# A nanobody on the helical face of an SCP2 domain

The surface covered by this nanobody was mostly helical, a hydrophobic patch bordered by charged side chains. It belonged to an SCP2 domain-containing protein from Thermocrinis.

Target sequence: MLKATSEDIKIELRALAHKLEEGHREKLTKISPPILVAIELPHSFEKVLFLVGEGKIKEVHQEDISDSKIYLGYREFKRLLEKPQRILQYIASGRVRIKGDLRRVLSSLEVLSE

Starting nanobody: QVQLQESGGGLVQAGGSLRLSCVASGRISSRYLMVWFRQAPGKERKFVAAIYRGRTDYAESVKGRFTISRDNAKNTVHLQMNSLKPEDTAVYYCHSISNNPEDDYWGKGTQVTVSS

The predicted pose of the binder on its target:
Amino acid sequence: MLKATSEDIKIELRALAHKLEEGHREKLTKISPPILVAIELPHSFEKVLFLVGEGKIKEVHQEDISDSKIYLGYREFKRLLEKPQRILQYIASGRVRIKGDLRRVLSSLEVLSE
Amino acid sequence: QVQLQESGGGLVQAGGSLRLSCVASGRISSRYLMVWFRQAPGKERKFVAAIYRGRTDYAESVKGRFTISRDNAKNTVHLQMNSLKPEDTAVYYCHSISNNPEDDYWGKGTQVTVSS
Repeated sequence: MLKATSEDIKIELRALAHKLEEGHREKLTKISPPILVAIELPHSFEKVLFLVGEGKIKEVHQEDISDSKIYLGYREFKRLLEKPQRILQYIASGRVRIKGDLRRVLSSLEVLSE
Repeated sequence: QVQLQESGGGLVQAGGSLRLSCVASGRISSRYLMVWFRQAPGKERKFVAAIYRGRTDYAESVKGRFTISRDNAKNTVHLQMNSLKPEDTAVYYCHSISNNPEDDYWGKGTQVTVSS
């Protein structure tokens, strides 16, 4: 079985972002200001950054665009898509790192789980 | 400044039950992510359960046997532990997580010992 390359993962994440945006547009309008989601790629120092909120999931290239940020690896991201309830455990164990306003980040995630 | 105090530990036979409590000296349990961890001798500290507002999560090893709950009026978090097994033997720690790292607190722990 071939391992996914960094480029394969980026393509997948962009496709997922489009799908999630279309499927959750109304919920995304309730997230304001937007939060930054930084997904760290395996086997490299690269990240893919998404600004999530105000009706959109938009790829960005600067981390300082939002005061509220979530950092997680690609593997953790995929596991959270399958089992979103794991977010609390991952935050508690440091597998998901939050910078900025924890309450705002957790409240935004709660909106998406409605 | 907030202090966390655990209680309710002790010695219990396998199959038995215990209820742990974590009382906070300030008003934090409703606004914070509250977590139970446990640490067996010579092992790393491990996640047990977490609660934030109405959401909970559990380690797979305790799911279905343990229940985390919150009493906001008493600023207390509980861990109801049923069907206890010898591998649940550990010091159990209460931990709070907020958006201010200086407000992250740990309790001193309470010993739970499950005999076979």

Numbering runs sequentially along each chain and follows no antibody scheme. All structures and effects on binding here were predictions, plausible but unmeasured.

At the start, the binder's Leu33, Val35, Phe37, Phe47, Tyr52 and Ile97 lay over the target's Leu88, Gln89, Ile91, Ala92 and Leu106. Around them, binder Asp57 and Glu60 formed salt bridges with target Arg86, binder Arg53 paired with target Glu110, and binder Asn99 hydrogen-bonded to target Asp101. A script chose the changes, all in the binder, and each trial was compared with the working design, the best so far.

## CDR2, CDR3 and the rim of the site

The first trial, D57L/N99R, made the nanobody far less likely to bind, by the model. Asp57 had touched the target's Gln85 and paired with Arg86, while Asn99 had rested on Asp101 and Leu102. Leucine could not keep that salt bridge, but the variant had no reliable placement, and neither change could be singled out.

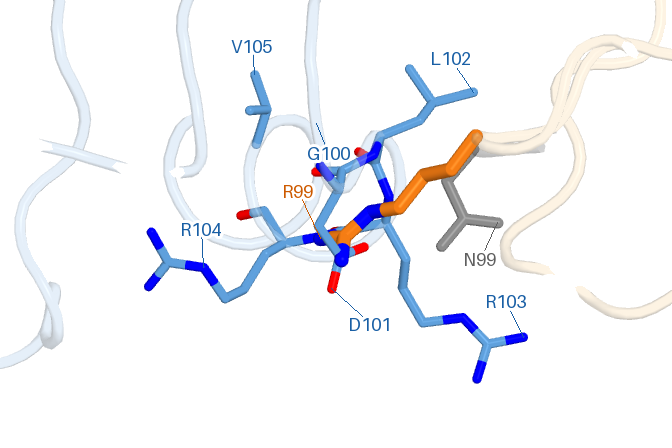
N99R, laid onto the earlier design's pose near target Asp101, Leu102 and Arg103, with the old side chain gray, the new one orange and target residues blue. The close-ups each come from a single predicted structure, whose polar contacts are dashed; the description keeps to bonds found in a majority of the models.

Y52W left the predicted chance of binding about the same. Tyr52 in CDR2 had packed against the target's Leu88 and Leu106. Tryptophan kept both and reached Arg103 and Ser107, while binder Asp57 lost touch with Gln85. A larger ring apparently fitted without adding value, so tyrosine stayed.

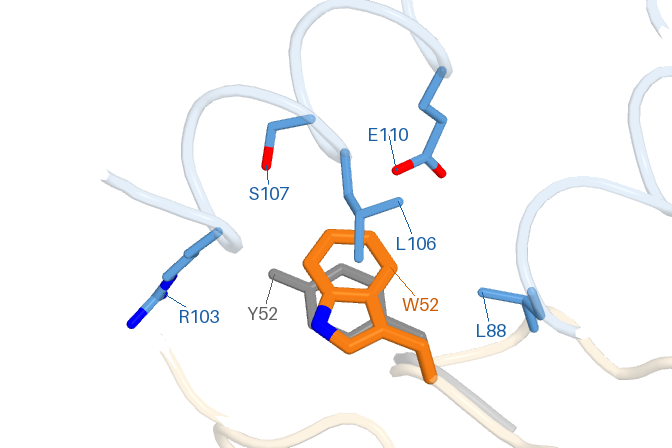
Y52W beside target Leu88, Arg103, Leu106 and Ser107.

With D57E, the model judged binding less likely and found no dependable pose. Glutamate kept the charge that had paired with the target's Arg86 but held it one carbon farther out, which suggested that reach mattered as well as charge.

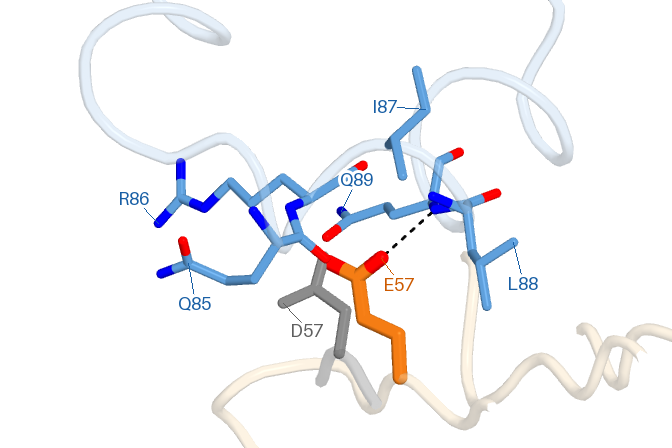
D57E beside target Gln85, Arg86 and Leu88.

## Around the target's Leu102 and Arg103

R31D made binding far more likely in the model and entered the working design. Arg31 in CDR1 had grazed the target's Arg103, and aspartate only brushed Arg103 and Leu102. Binder Tyr52 gained Leu102, and Asp57 lost Gln85. Since charges act without close packing, the probable benefit was turning repulsion from Arg103 into attraction.

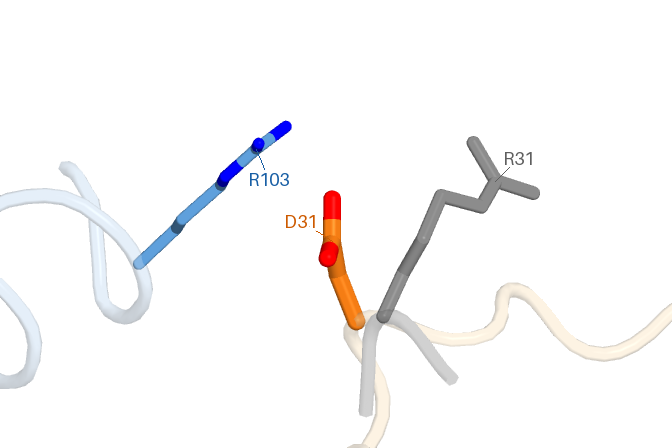
R31D near target Arg103.

The Y52L/I97Y variant was predicted to be far less likely to bind. Tyr52 had covered the target's Leu88, Leu102 and Leu106, and Ile97 in CDR3 had rested on Ala92. Shrinking the first may have uncovered the leucines, and enlarging the second may have crowded the interface, but no trustworthy pose emerged to show either.

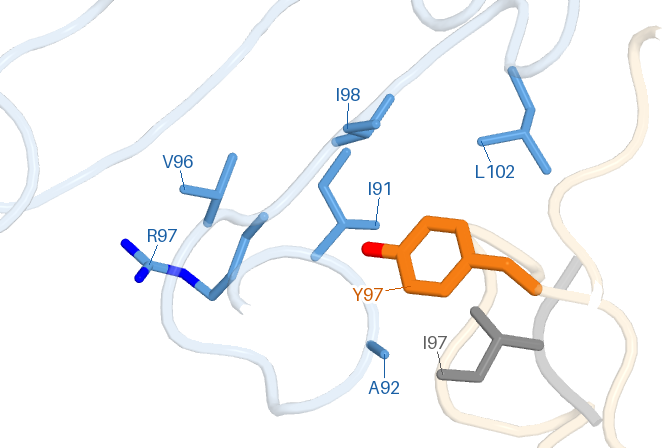
I97Y near target Ile91, Ala92, Ile98 and Leu102.

For D31W/Y52E, the modelled likelihood of binding fell sharply. The binder shifted, with Trp31 just skimming the target's Arg103 and Glu52 retaining Leu88 and Leu106 but not Leu102. The pair removed an acid near Arg103 and put one against hydrophobic side chains, and either could have been costly.

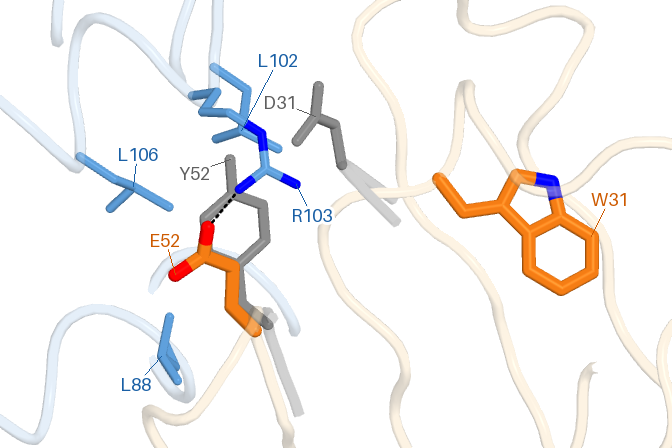
D31W/Y52E among target Leu88, Leu102, Arg103 and Leu106.

T56V/N99F was less likely to bind, by the model. Position 56 touched the target only lightly with either side chain. Asn99 had by now packed along target Gly100, Asp101 and Leu102 and hydrogen-bonded to the Leu102 backbone, whereas phenylalanine lay only against Arg103. Binder Tyr52 also lost Leu102. Giving up the polar fit to this loop was a plausible cause, though not an isolated one.

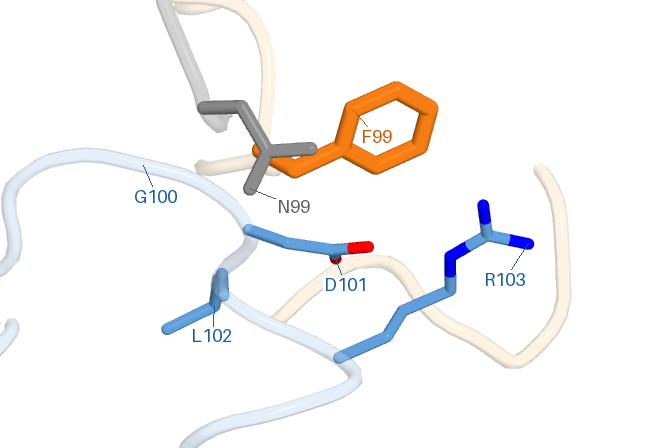
N99F beside target Gly100, Asp101, Leu102 and Arg103.

## From the target's Arg86 to the Asp101 loop

D57E, tried again with Asp31 present, lowered the predicted likelihood of binding. In this working design, Asp57 only skimmed the target's Gln85, Arg86, Leu88 and Gln89. Glutamate packed against Arg86 and Gln89 and hydrogen-bonded to the backbone of Leu88 and Gln89. These closer contacts did not explain the loss.

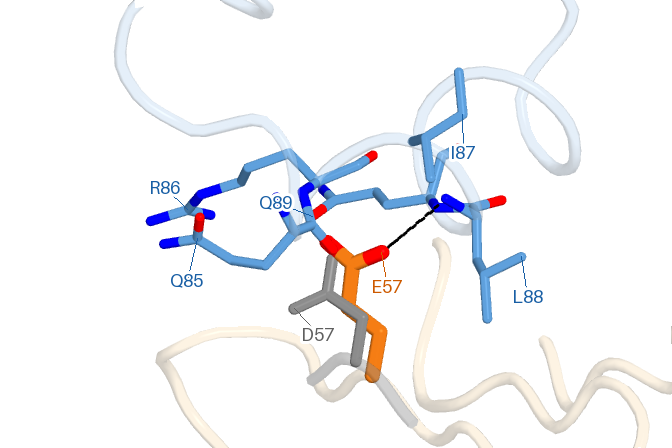
D57E beside target Arg86, Leu88 and Gln89.

A50W left the nanobody far less likely to bind, according to the model. Ala50 in CDR2 had made slight contact with the target's Leu88, and the variant could not be placed with confidence. There was probably no room for so large a ring.

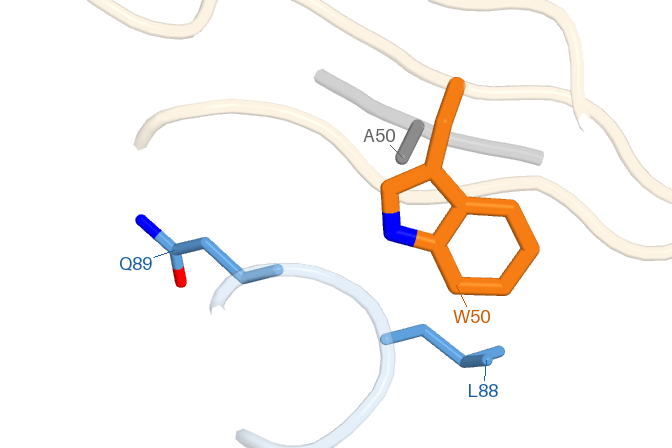
A50W near target Leu88 and Gln89.

N99R/D104H was far more likely to bind, by the model, and became the working design. Arg99 formed a salt bridge with the target's Asp101 and packed against Arg103 despite their like charges. A backbone-to-backbone hydrogen bond with Leu102 took the place of Asn99's bond there. Binder Pro101 gained target Ile98, while binder Ile97 left Ala92.

The salt bridge was an appealing explanation, but a contribution from His104 could not be excluded, although neither it nor Asp104 had steady target contact. The result also cast suspicion on D57L in the first trial, albeit on a different background.

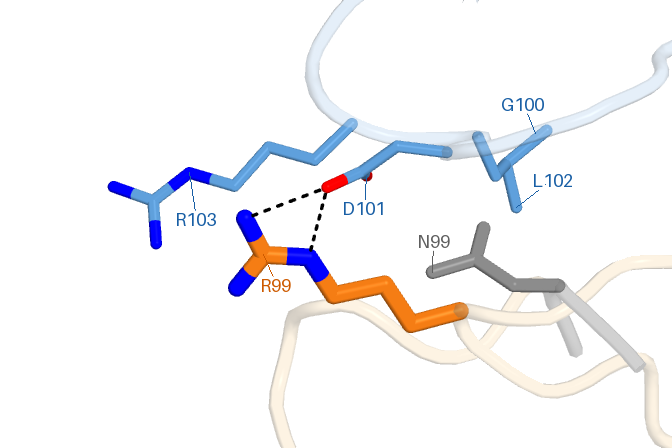
N99R beside target Asp101, Leu102 and Arg103.

## The patch at the target's Leu88, Ile91 and Ala92

V35S/A50S made no clear difference to predicted binding and was not kept. Ser35 touched the target's Ala92 more lightly than valine had, and Ser50 brushed Leu88 and Gln89. Binder Leu33 picked up Ala92 and Phe37 picked up Ser93, so neighbours may have compensated for the lost packing.

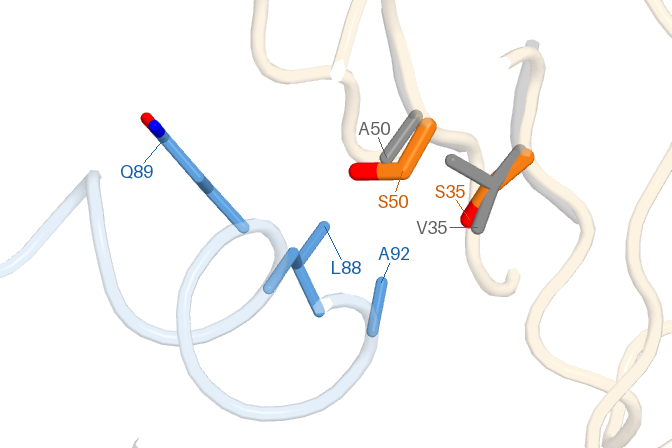
V35S/A50S facing target Leu88, Gln89 and Ala92.

With L33F/S98W, binding became far less likely in the model. Leu33 in CDR1 had sat against the target's Leu88 and Ile91, and Ser98 in CDR3 had grazed Leu102. Two added rings may have overfilled the space, though there was no credible pose to inspect.

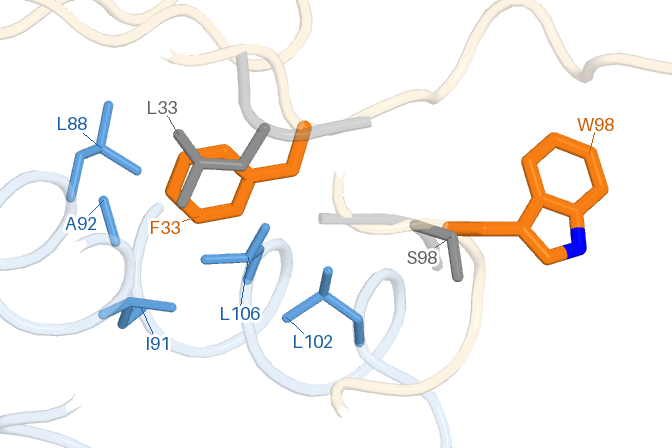
L33F/S98W near target Leu88, Ile91 and Leu102.

The model rated D57N/S98L far less likely to bind. Asp57 here packed on the target's Gln85 and formed a salt bridge with Arg86, whereas neutral asparagine only brushed them. Leu98 reached Leu102 as faintly as serine had, and binder Arg55 gained Glu110. The lost salt bridge was the visible defect, but S98L may have shared the blame.

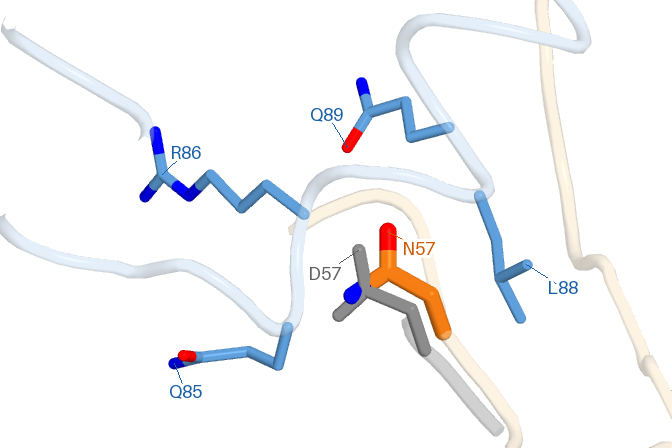
D57N beside target Gln85, Arg86, Leu88 and Gln89.

L33F alone sharply reduced the computed chance of binding. No reliable pose remained once phenylalanine replaced the leucine lying against the target's Leu88 and Ile91. Both side chains are hydrophobic, so shape was the likely problem. This change was enough to account for the L33F/S98W result, leaving the effect of S98W unknown.

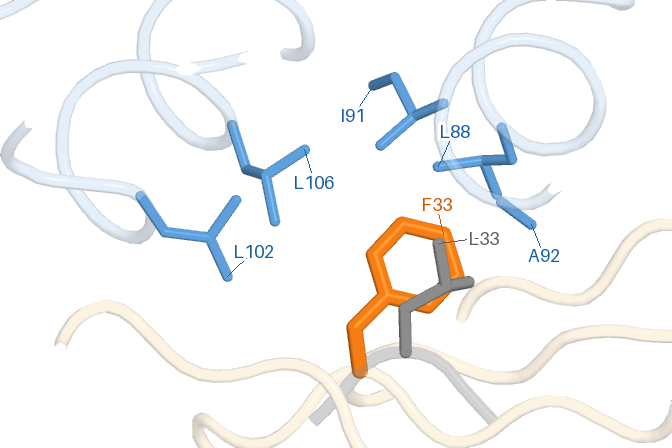
L33F near target Leu88, Ile91 and Ala92.

## The helix carrying the target's Arg103 and Glu110

Y32D/R53Q was more likely to bind, by the model, and was carried forward. Arg53, originally paired with the target's Glu110, had come to lie near the like-charged Arg103, which glutamine merely brushed. Position 32 had no steady contact before or after. Both changes made this region less positive and plausibly suited Arg103, but their effects were not separated.

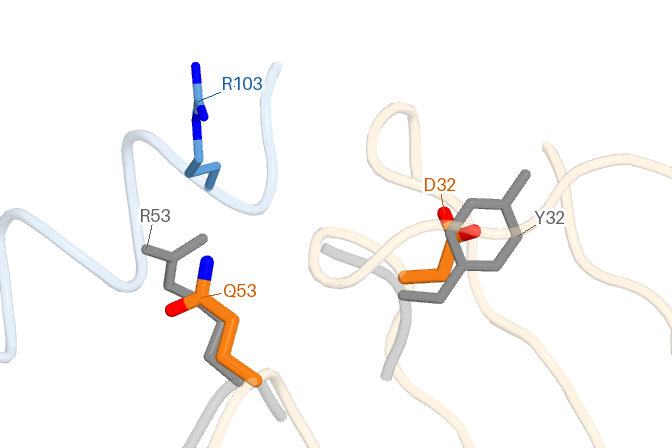
Y32D/R53Q near target Arg103.

After Y52D, the model found binding far less likely. Aspartate gained a salt bridge with the target's Arg103 and still touched Leu88 and Leu106, but lost Leu102. Binder Leu33 also came off Leu88, which Arg55 now contacted. A charge pair apparently could not replace the ring's broad cover of the leucines.

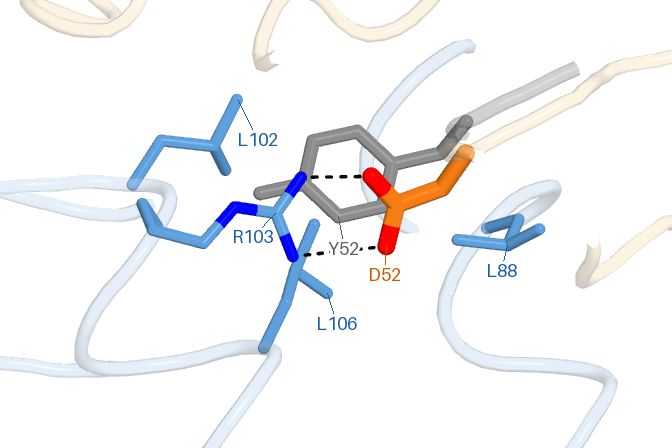
Y52D among target Leu88, Leu102, Arg103 and Leu106.

R55N brought a large drop in the predicted likelihood of binding. Arg55 in CDR2 had lightly touched the target's Leu88, Leu106 and Glu110. Asparagine still grazed Leu88 and Glu110, and binder Asp57 gained packing on Arg86. Such small differences hardly explained the drop, although lost attraction to Glu110 may have contributed.

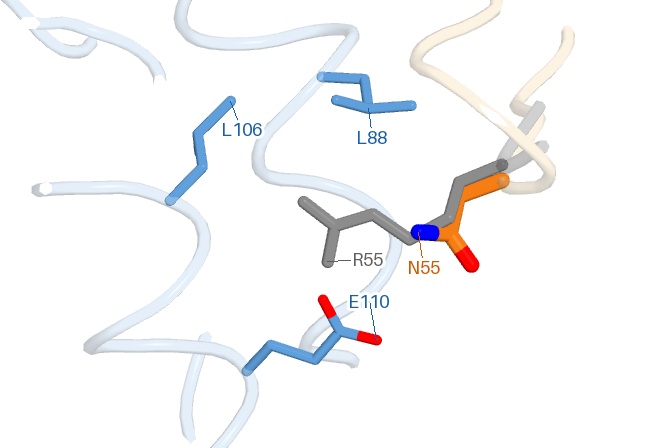
R55N near target Leu88, Leu106 and Glu110.

Y52L/R55K proved less likely to bind in the model. Lys55 formed a salt bridge with the target's Glu110, but Leu52 held only Leu88 of tyrosine's three leucines. Binder Gln53 replaced Arg99 in packing on Arg103, and binder Pro101 reached Leu102. The smaller side chain at 52 was the likelier cause, though neither change was tested alone.

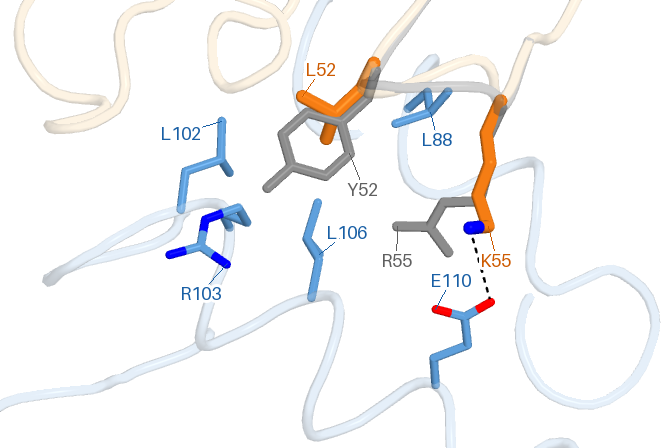
Y52L/R55K near target Leu88, Leu102, Leu106 and Glu110.

## The interface as a whole

The best design carried R31D/Y32D/R53Q/N99R/D104H and was far more likely to bind than the starting nanobody, by the model. In its confidently predicted interface, binder Asp31 formed a salt bridge with target Arg103.

Final nanobody: QVQLQESGGGLVQAGGSLRLSCVASGRISSDDLMVWFRQAPGKERKFVAAIYQGRTDYAESVKGRFTISRDNAKNTVHLQMNSLKPEDTAVYYCHSISRNPEDHYWGKGTQVTVSS

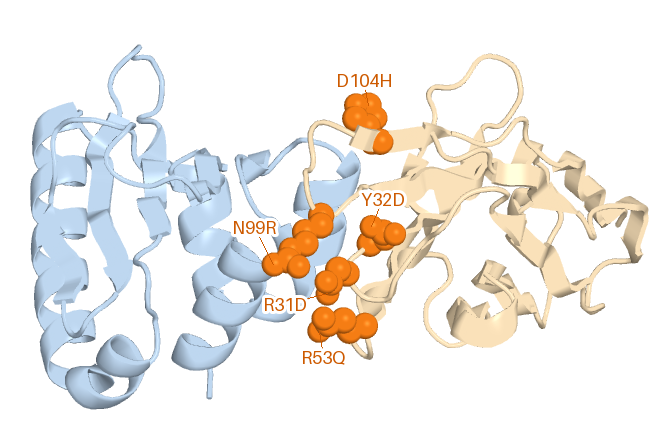
The final complex, with the target pale blue, the binder pale orange and side chains that differ from the start as orange spheres.

At the hydrophobic centre, the predictions favored leucine at binder position 33 against the target's Leu88 and Ile91, and an aromatic ring at 52 over Leu88 and Leu106, with tyrosine also covering Leu102. Positions 35 and 50 tolerated a pair of serines. Framework Phe37 and Phe47 covered Ala92, and binder Pro101 met Ile98, but these were never varied.

At the rim, the predictions favored complementary charge: aspartate at binder 31 for the target's Arg103, aspartate at 57 alongside the untested Glu60 for Arg86, and arginine at 55 near Glu110. Arginine at 99 for Asp101 and neutral glutamine at 53 were also favored, though each only as part of a pair. The things to avoid were bulky rings at 33 or 50, smaller or acidic side chains at 52, any of the tested replacements for Asp57, asparagine at 55, and arginine at 31 facing the target's Arg103.